Engineer: The target is a PhnB-like domain-containing protein, possibly just one domain of it: MVMLTPYLIFNGTCEKAFNFYAEAFGGGKTIFARLDSNPNNPVMHASVTFTKYEGCIMGADTDKPVVISGMAICVVLPSREAIEEISVKLAEGGTLVQEFLPHPPPHQNDGAAEVLDRYGYTWYLST

The starting antibody Fv, numbered sequentially along each chain, is: VH: QVQLVQSGAEVKKPGSSVKVSCKASGGSDDLGNISWVRQAPGQGLEWMGWILSGVGKTNYAQKFQGRVIITADESSNTAYMELNSLKSEDTAVYYCAKRGTIVKKSSKLDYTSALAIWGQGTMVTVSS VL: DIVLTQTPLSLPVSLGDQASISCRSSQSLLYSSGNSYLHWYLQKPGQSPKLLIYKVSNRFSGVPDRFSGSGSGTDFTLKISRVEAEDLGVYFCSQGYAFYPFTFGAGTKLELK

Computed backbone of the complex, before any changes:
């Protein structure tokens, strides 16, 4: 089976970022691979598998400048309440670009929010 | 618990530049979103720009576009504001302030877009 | 560019008085969520500003409950139910949403008669 997973790049903050994402999504199992297992080395590969919601993201550190443009990570969530909770947490140190915006009636239980997080990644959280 | 500690006062000549530092300490958090705000003597507050320190993305107030450079160093948890081509009108106290603070509200968390944590300020005097 | 107009610019009081400070925005600050990102700061002499109220009516951590905020759309009010000596200083309203620029009111100086 082919599976597509977001792969996020950082300038030495990958471990901090993935621990932050694990907390924001209500829990996750993180894995970090480093040269010689030395915590001072950059993260060569990371993953977090979320425990409260289905999903996984991967990432690594780079020594090059990170430029993020023209993309967002879309996350489908079961309710407005879940979106509101997660968007607030993801917005810490970043920017809540758009609070949950309901669709017009009769579909007002559906909608989306948008967050620019502290690491420069944009999240689009929808029902 | 998180504190922003700024570099000391500076006296500058017109036409020169100044670079003010702002170090986050007393916690484990990254810098996050740092704004710079200035206040001329006896005047109100003037927003200069912000940086999203994790990626170095900046946004400057139009008044300062082309003269201000905001940067960050993640390894030292320090943000910098450089203002070039100084004039006497740039005499002010310069503040850094942290945005995007999460507060506890009853059983829920709430996001504030306000400038919740401020540095102590750095006086910059421009005189001939 | 959102302009915030504060009134009055100077508010002489006696200790124990109720005080009320107005902030008017040049355009509505009511966003799709129903929130308005209108904030209040106090700057005491020789100090940096301190956040009092965020999003119209929410007291920041450690702010006494004699401070309250209200309003909607374009008109906002900060009230102090019983002014104490530590409340003296300059009050600023401010707006800031997402990654857009902050703007500030000109300030209201709360001072003794």
């Amino acid at each position: 089976m082919v599976m597509l997973t977001p792969y996020l790049i950082f300038n030495g903050t990958c471990e901090k970022a993935f621990n932050f994402y694990a907390e924001a999504f209500g829990g996750g199992k993180t894995i970090f691979a480093r040269l010689d297992s030395n915590p001072n080395n950059p993260v060569m590969h990371a993953s977090v598998t979320f425990t409260k919601y289905e999903g996984c993201i991967m990432g690594a550190d780079t020594d090059k400048p990170v430029v993020i443009s023209g993309m967002a990570i879309c996350v489908v969530l079961p309710s407005r309440e879940a979106i509101e909770e997660i968007s607030v947490k993801l917005a810490e140190g970043g920017t809540l670009v758009q609070e949950f915006l309901p669709h017009p009636p009769p579909h007002q239980n559906d909608g989306a929010a948008e967050v620019l997080d502290r690491y420069g990644y944009t999240w689009y959280l929808s029902t | 618990q998180v504190q922003l500690v700024q570099s000391g006062a500076e006296v500058k000549k017109p036409g020169s530049s100044v670079k003010v530092s702002c170090k986050a300490s007393g916690g484990s958090d990254d810098l996050g979103n740092i704004s710079w705000v200035r206040q001329a003597p006896g005047q109100g507050l003037e927003w200069m720009g912000w940086i999203l320190s994790g990626v170095g993305k900046t946004n400057y107030a139009q008044k300062f576009q082309g003269r201000v450079i905001i940067t960050a160093d993640e390894s030292s948890n320090t943000a910098y504001m450089e203002l070039n081509s100084l004039k006497s009108e740039d005499t002010a106290v310069y503040y850094c302030a942290k945005r995007g603070t999460i507060v506890k509200k009853s059983s829920k968390l709430d996001y504030t877009s306000a400038l919740a944590i401020w540095g102590q300020g750095t006086m910059v005097t421009v005189s001939s | 560019d959102i302009v915030l107009t504060q009134t009055p610019l100077s508010l002489p009081v006696s200790l124990g008085d109720q005080a009320s400070i107005s902030c008017r925005s040049s355009q509505s600050l009511l966003y799709s969520s129903g929130n308005s990102y209108l904030h209040w700061y106090l700057q005491k002499p020789g100090q940096s500003p301190k956040l009092l109220i965020y999003k119209v009516s929410n007291r920041f951590s450690g702010v006494p409950d004699r401070f309250s905020g209200s309003g909607s759309g374009t008109d906002f009010t900060l009230k102090i139910s019983r002014v104490e000596a530590e409340d003296l200083g300059v009050y600023f309203c401010s707006q800031g949403y997402a990654f857009y620029p902050f703007t500030f009111g000109a300030g209201t100086k709360l001072e003794l008669k």

Analyst: All structures and changes in binding here are computer predictions, not laboratory measurements.

Engineer: What happens with H:Gly32Arg, H:Val55Pro and H:Tyr111Gly together?

Analyst: Predicted binding is weaker. H: and L: mark the heavy and light chains, and unprefixed residues are the target's. In the starting design, H:Tyr111 lies against Val88, Ala91 and Leu96 and hydrogen-bonds to the Gly94 backbone, while H:Val55 rests on Gly120 and H:Gly32 grazes Gly93. The mutant cannot be placed reliably. Removing the tyrosine ring is a plausible cause, but the three effects are inseparable.

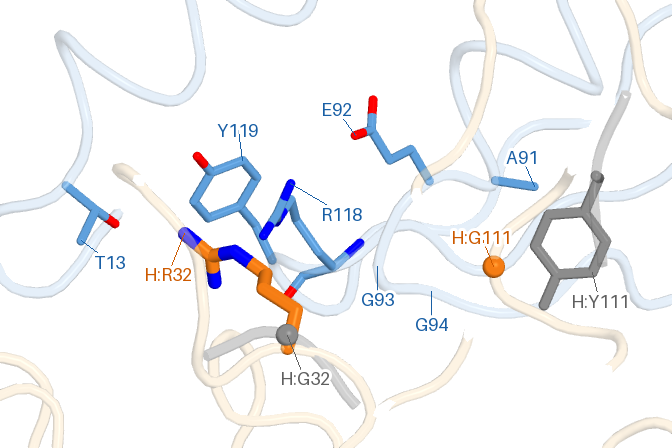
H:Tyr111Gly and H:Gly32Arg overlaid on the earlier pose near Ala91, Gly93, Gly94 and Arg118, with old side chains gray, new ones orange and target residues blue. Dashes in these pictures mark polar contacts in a single prediction; a bond that most other predictions lack is treated as absent in the text.

Engineer: How about H:Val55Arg with H:Asp110Ile?

Analyst: The pair is predicted to be damaging, and its binding position is uncertain. Arginine puts a long, charged chain where the compact CDR-H2 valine meets Gly120. Isoleucine removes a CDR-H3 charge that only brushes Val88. Either could be responsible.

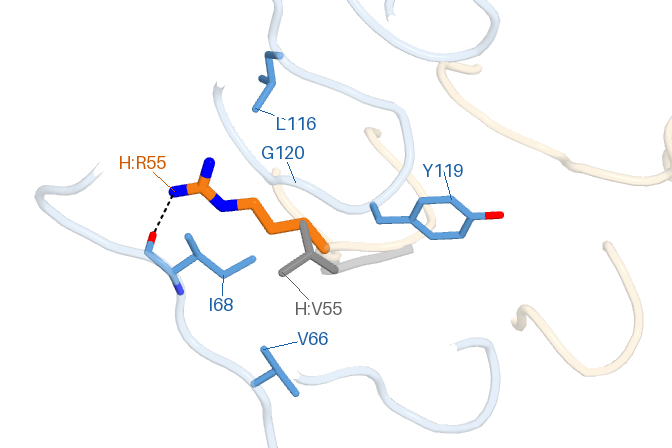
H:Val55Arg with Val66, Ile68, Leu116 and Gly120.

Engineer: And H:Ile102Tyr plus H:Tyr111Ser, both in CDR-H3?

Analyst: These weaken predicted binding, leaving no dependable pose. The original residues share Val88 on a target helix, with H:Ile102 also touching Glu92. Serine keeps a hydroxyl but lacks tyrosine's reach and broad face, and a ring at H:102 may not fit where isoleucine does.

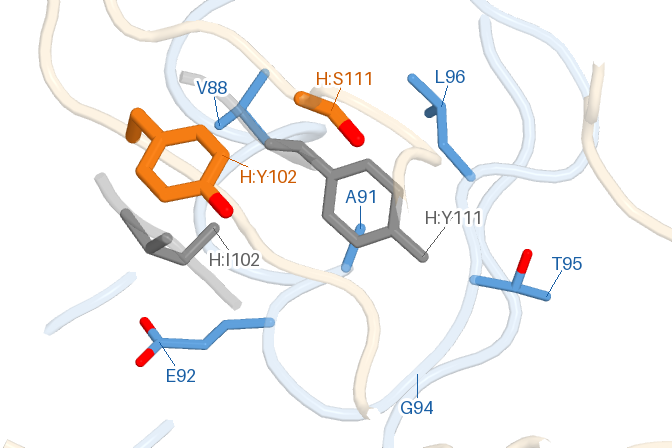
H:Tyr111Ser and H:Ile102Tyr beside Val88, Ala91, Glu92 and Leu96.

Engineer: What do H:Asp30Phe, L:Ser32Met and L:Tyr97His do?

Analyst: Predicted binding is weaker, with no settled arrangement of the complex. H:Asp30 forms a salt bridge with Lys16 and a hydrogen bond with Tyr119, neither of which a phenylalanine side chain can supply. Histidine is shorter than L:Tyr97, which bonds to the Val97 backbone, and methionine adds bulk where L:Ser32 skims Gln98 and Leu101. No single substitution can be blamed.

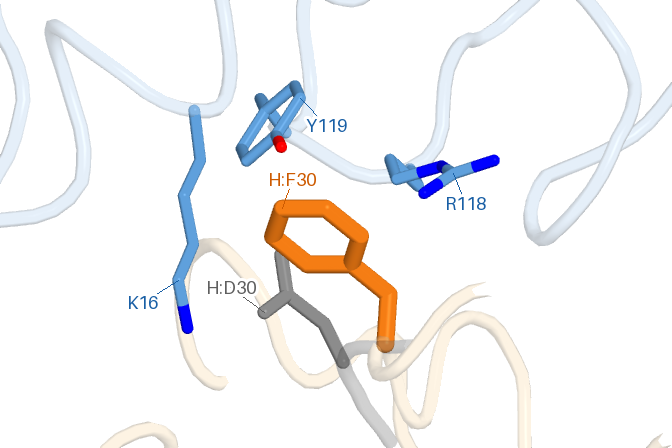
H:Asp30Phe near Lys16, Arg118 and Tyr119.

Engineer: What about H:Leu31Thr alone, in CDR-H1?

Analyst: It is predicted to be damaging, and the pose becomes unreliable. The leucine has no consistent contact with the target, so contacts don't explain this. It might help shape the loop.

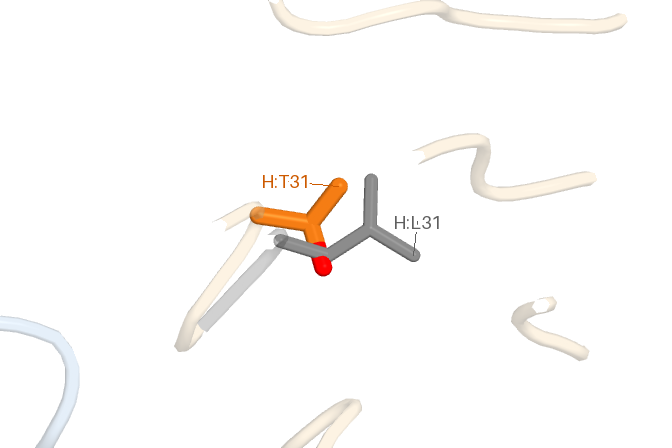
H:Leu31Thr, with no target residue near enough to draw.

Engineer: Suppose we combine H:Asn33Arg, H:Ile102Pro and H:Asp110Tyr.

Analyst: Binding is predicted to be weaker, and no clear docking position emerges. H:Asn33 makes a backbone-to-backbone hydrogen bond with Gly93, which a larger side chain might disturb. Proline could bend CDR-H3 where isoleucine meets Val88 and Glu92, while H:110 gains a bulky ring near Val88. The working design is still the starting one.

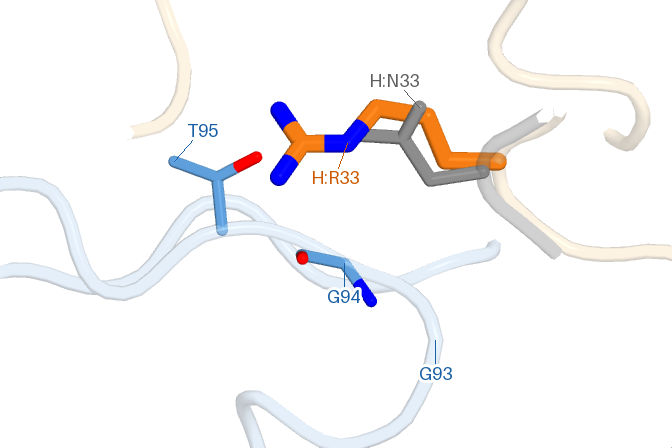
H:Asn33Arg superposed on the earlier pose beside Gly93, Gly94 and Thr95.

Engineer: How does H:Gly32Tyr fare by itself?

Analyst: Predicted binding is much stronger, and this becomes the working design. Where glycine hardly reaches Gly93, tyrosine lies against both Gly93 and Arg118 and hydrogen-bonds to the arginine. An aromatic ring suits both the exposed backbone of a glycine and the flat end of an arginine, so it probably fills unused space between these two target loops.

Other contacts shift too. H:Asn33 trades its Gly93 bond for one to the Gly94 backbone. L:Ser32 gains a hydrogen bond to the Phe100 backbone and L:Ser33 a backbone bond with Glu99, while L:Asn35 stops pressing against Glu99.

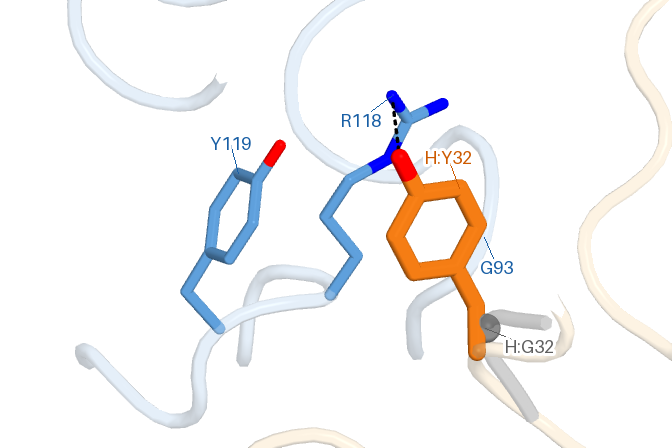
H:Gly32Tyr with Gly93, Arg118 and Tyr119.

Engineer: On that design, what about H:Ile102Phe, H:Leu109Val and L:Ser32Asn?

Analyst: The set is predicted to be severely damaging, with no trustworthy pose. Phenylalanine enlarges the residue against Val88 and Glu92, and valine shortens the one against Lys89. Asparagine replaces a small serine that bonds to the Phe100 backbone and touches Leu101. Any of these could spoil a close fit.

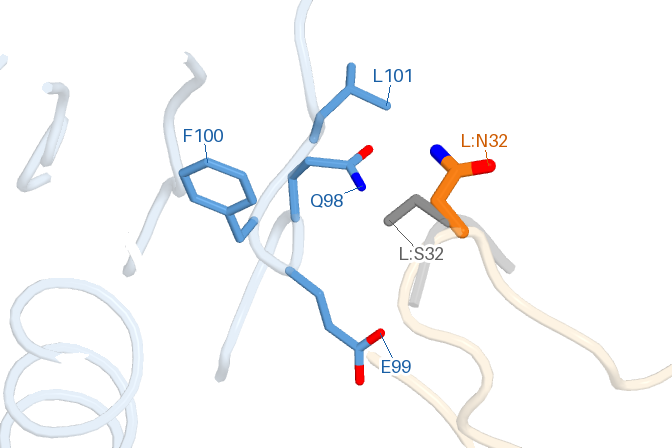
L:Ser32Asn alongside Gln98, Glu99, Phe100 and Leu101.

Engineer: And H:Asp30Trp with H:Ile102His?

Analyst: Predicted binding is far weaker, and the mutant's placement is unresolved. Tryptophan cannot keep the salt bridge to Lys16, and histidine brings a polar ring to Val88 and Glu92. Tyrosine, proline, phenylalanine and histidine at H:102 all appear in weaker mutants, which suggests isoleucine suits the site, though each comes with other substitutions.

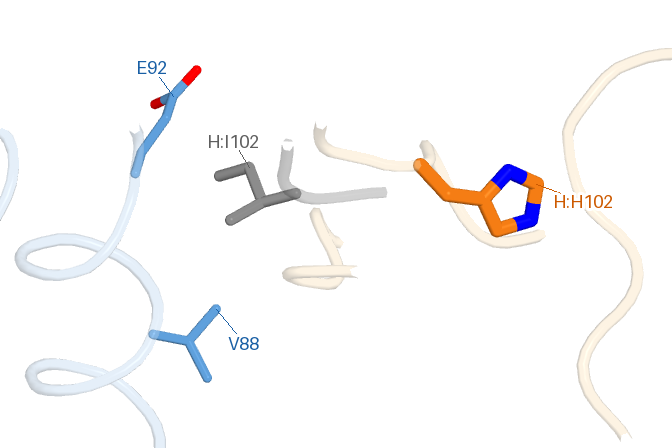
H:Ile102His laid onto the earlier pose next to Val88 and Glu92.

Engineer: What does L:Phe99Leu do in CDR-L3?

Analyst: It makes predicted binding weaker. Phenylalanine spans Thr95, Val97 and Leu116, whereas leucine reaches only the first two. L:Ala98 gains a backbone hydrogen bond with Thr95, but three heavy-chain bonds disappear: H:Asn33 to Thr95, H:Gly100 to Gly93 and H:Tyr111 to Gly94. In this setting, the smaller side chain may let the antibody settle differently. The phenylalanine stays in the working design.

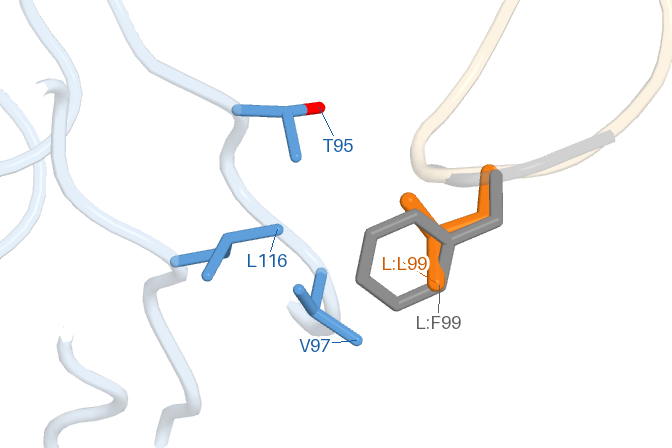
L:Phe99Leu facing Thr95, Val97 and Leu116.

Engineer: What if L:Phe99Leu comes with L:Tyr31His and L:Tyr100Lys?

Analyst: Together they are predicted to be advantageous, and all three enter the working design. L:His31 rests against Glu99, which the tyrosine only grazes, and histidine's polar ring is a reasonable neighbor for an acid. L:Leu99 again misses Leu116, but this time the three heavy-chain bonds survive. Neither residue at L:100 contacts the target consistently. The recently gained bonds from L:Ser32 to Phe100 and from the L:Ser33 backbone to Glu99 are lost.

Since leucine alone is predicted to be damaging, one or both companions apparently compensate, but we can't tell which.

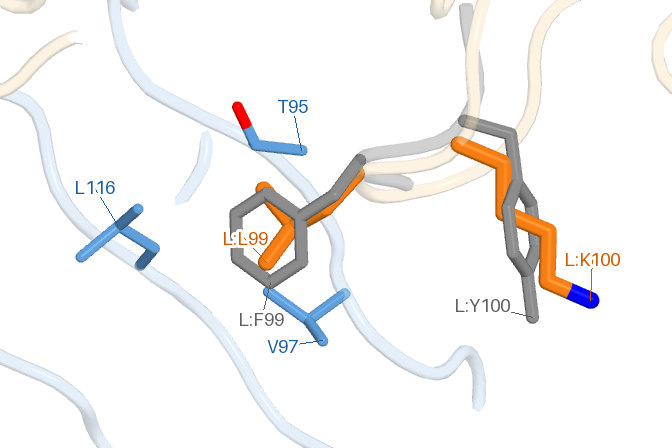
L:Phe99Leu and L:Tyr100Lys near Thr95, Val97 and Leu116.

Engineer: How do H:Thr101Ile and H:Leu109Tyr compare with that?

Analyst: Predicted binding is stronger, so both are carried forward. H:Tyr109 lies on Lys89, as the leucine does, and its ring may cover the lysine's long hydrocarbon stem better. H:101 has no lasting target contact before or after, so any effect there is probably indirect. The contacts don't show which substitution matters.

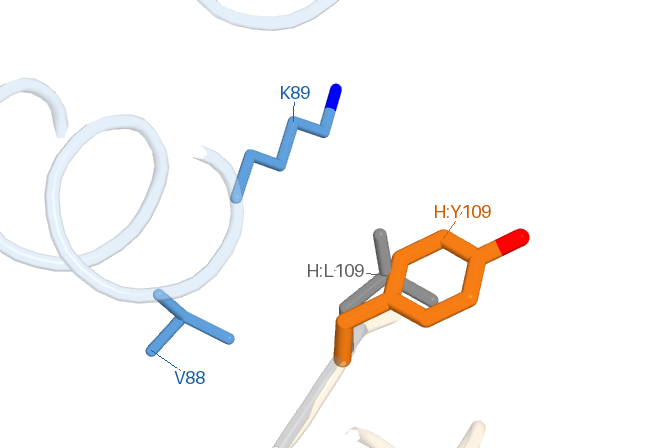
H:Leu109Tyr by Val88 and Lys89.

Engineer: What is the effect of L:Tyr97Ala?

Analyst: The substitution is predicted to be damaging. In the working design, this tyrosine hydrogen-bonds to Gln98 and the Glu99 backbone, while alanine makes no stable contact. L:Ser33 and L:Asn35 now lean on Glu99, but L:His31 loses that contact and H:Lys57 leaves Leu116. The site seems to need a long side chain able to hydrogen-bond.

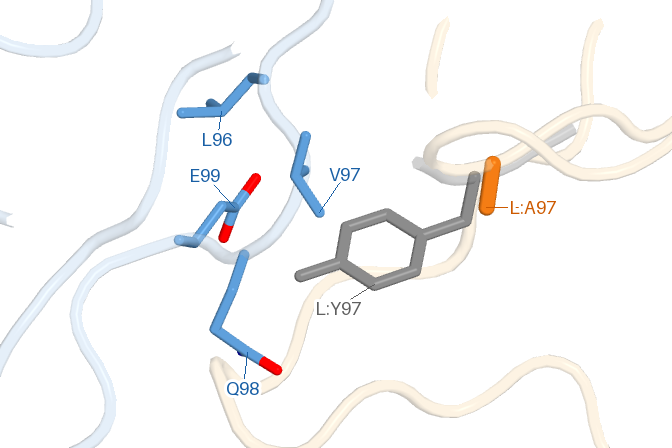
L:Tyr97Ala opposite Val97, Gln98 and Glu99.

Engineer: And H:Arg99Leu together with L:Ala98Ile?

Analyst: Predicted binding becomes much weaker, with no convincing pose. L:Ala98 already sits against Val97 on the target strand, so a branched isoleucine may crowd it. H:Arg99 only brushes Thr95, but losing its charge could unsettle CDR-H3. Both explanations remain open.

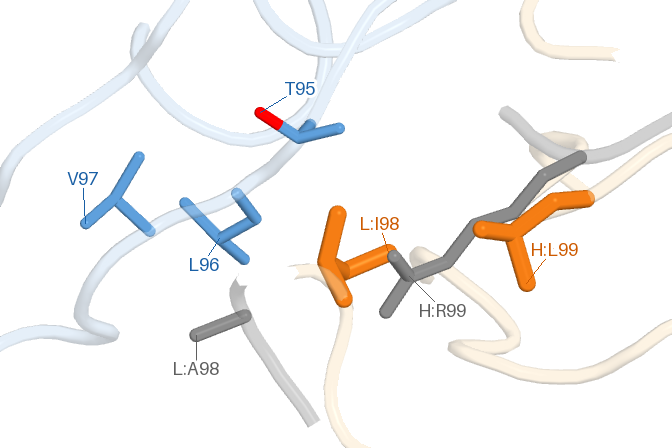
L:Ala98Ile and H:Arg99Leu near Thr95, Leu96 and Val97.

Engineer: What about H:Leu52Val in CDR-H2?

Analyst: Here predicted binding is weaker. Leucine nestles against Leu116 and Arg118, whereas valine, one carbon shorter, makes only glancing contact with Thr95, Leu116 and Asp117. H:Val55 picks up Ile68, apparently without making up the loss. Reach seems to matter here as well as hydrophobicity.

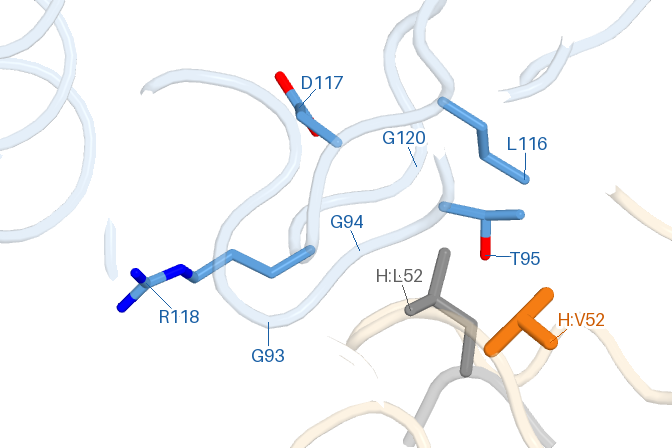
H:Leu52Val with Thr95, Leu116, Asp117 and Arg118.

Engineer: How do H:Tyr32Asp, H:Trp50Tyr and H:Asp110Leu fare?

Analyst: They are predicted to be very damaging, and the complex cannot be modelled with confidence. Aspartate could in principle pair with Arg118, but it lacks the ring that covers Arg118 and Gly93. That loss is a likely contributor, given what tyrosine adds by itself. H:Trp50 and H:Asp110 only lightly touch Leu116 and Val88, respectively, though replacing them could also matter.

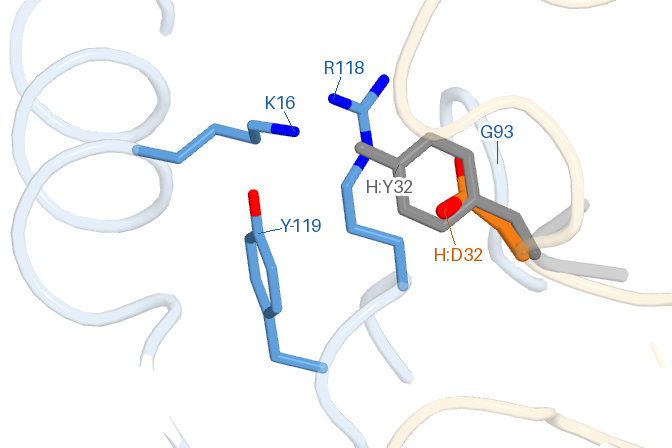
H:Tyr32Asp overlaid on the earlier pose near Lys16, Gly93 and Arg118.

Engineer: Which design is best overall?

Analyst: The one carrying H:Gly32Tyr, H:Thr101Ile, H:Leu109Tyr, L:Tyr31His, L:Phe99Leu and L:Tyr100Lys. Its modelled interface is confident, and predicted binding is much stronger than at the start.

Its sequence is: VH: QVQLVQSGAEVKKPGSSVKVSCKASGGSDDLYNISWVRQAPGQGLEWMGWILSGVGKTNYAQKFQGRVIITADESSNTAYMELNSLKSEDTAVYYCAKRGIIVKKSSKYDYTSALAIWGQGTMVTVSS VL: DIVLTQTPLSLPVSLGDQASISCRSSQSLLHSSGNSYLHWYLQKPGQSPKLLIYKVSNRFSGVPDRFSGSGSGTDFTLKISRVEAEDLGVYFCSQGYALKPFTFGAGTKLELK

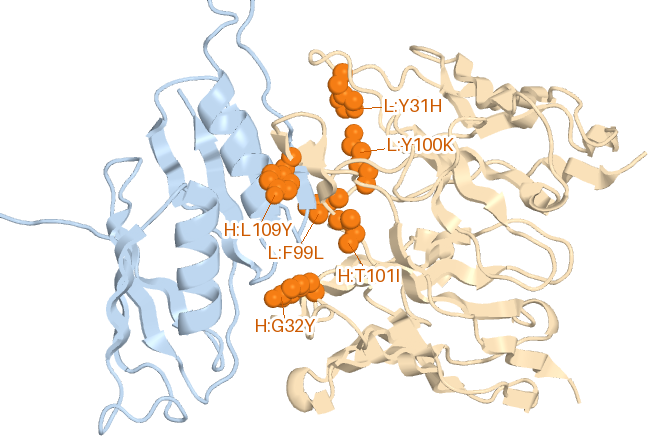
The final complex, with the target pale blue, the binder pale orange and side chains that differ from the start as orange spheres.

Engineer: So what does this target want from a binder?

Analyst: The predictions favor tyrosine at H:32 against Gly93 and Arg118, leucine's reach at H:52 toward Leu116 and Arg118, and a hydrogen-bonding tyrosine at L:97 for Gln98 and the Glu99 backbone. Single substitutions support each of these.

With less direct evidence, they favor covering the helix around Val88 and Lys89 with H:Ile102, H:Tyr109 and H:Tyr111, and keeping the acidic H:Asp30 opposite Lys16. H:Asn33, H:Gly100 and H:Tyr111 hydrogen-bond along the backbone at Gly93 and Gly94. Glu99 is met by the polar L:His31, L:Ser33, L:Asn35 and L:Tyr37, and Val97 by a small L:Ala98 and a hydrophobic L:99.

The predictions argue against shortening H:Leu52 or L:Tyr97, swapping H:Leu31 for threonine, or using leucine at L:99 without its accompanying substitutions. More tentatively, avoid removing the rings at H:32 and H:111, losing the charge at H:30, or putting a ring at H:102.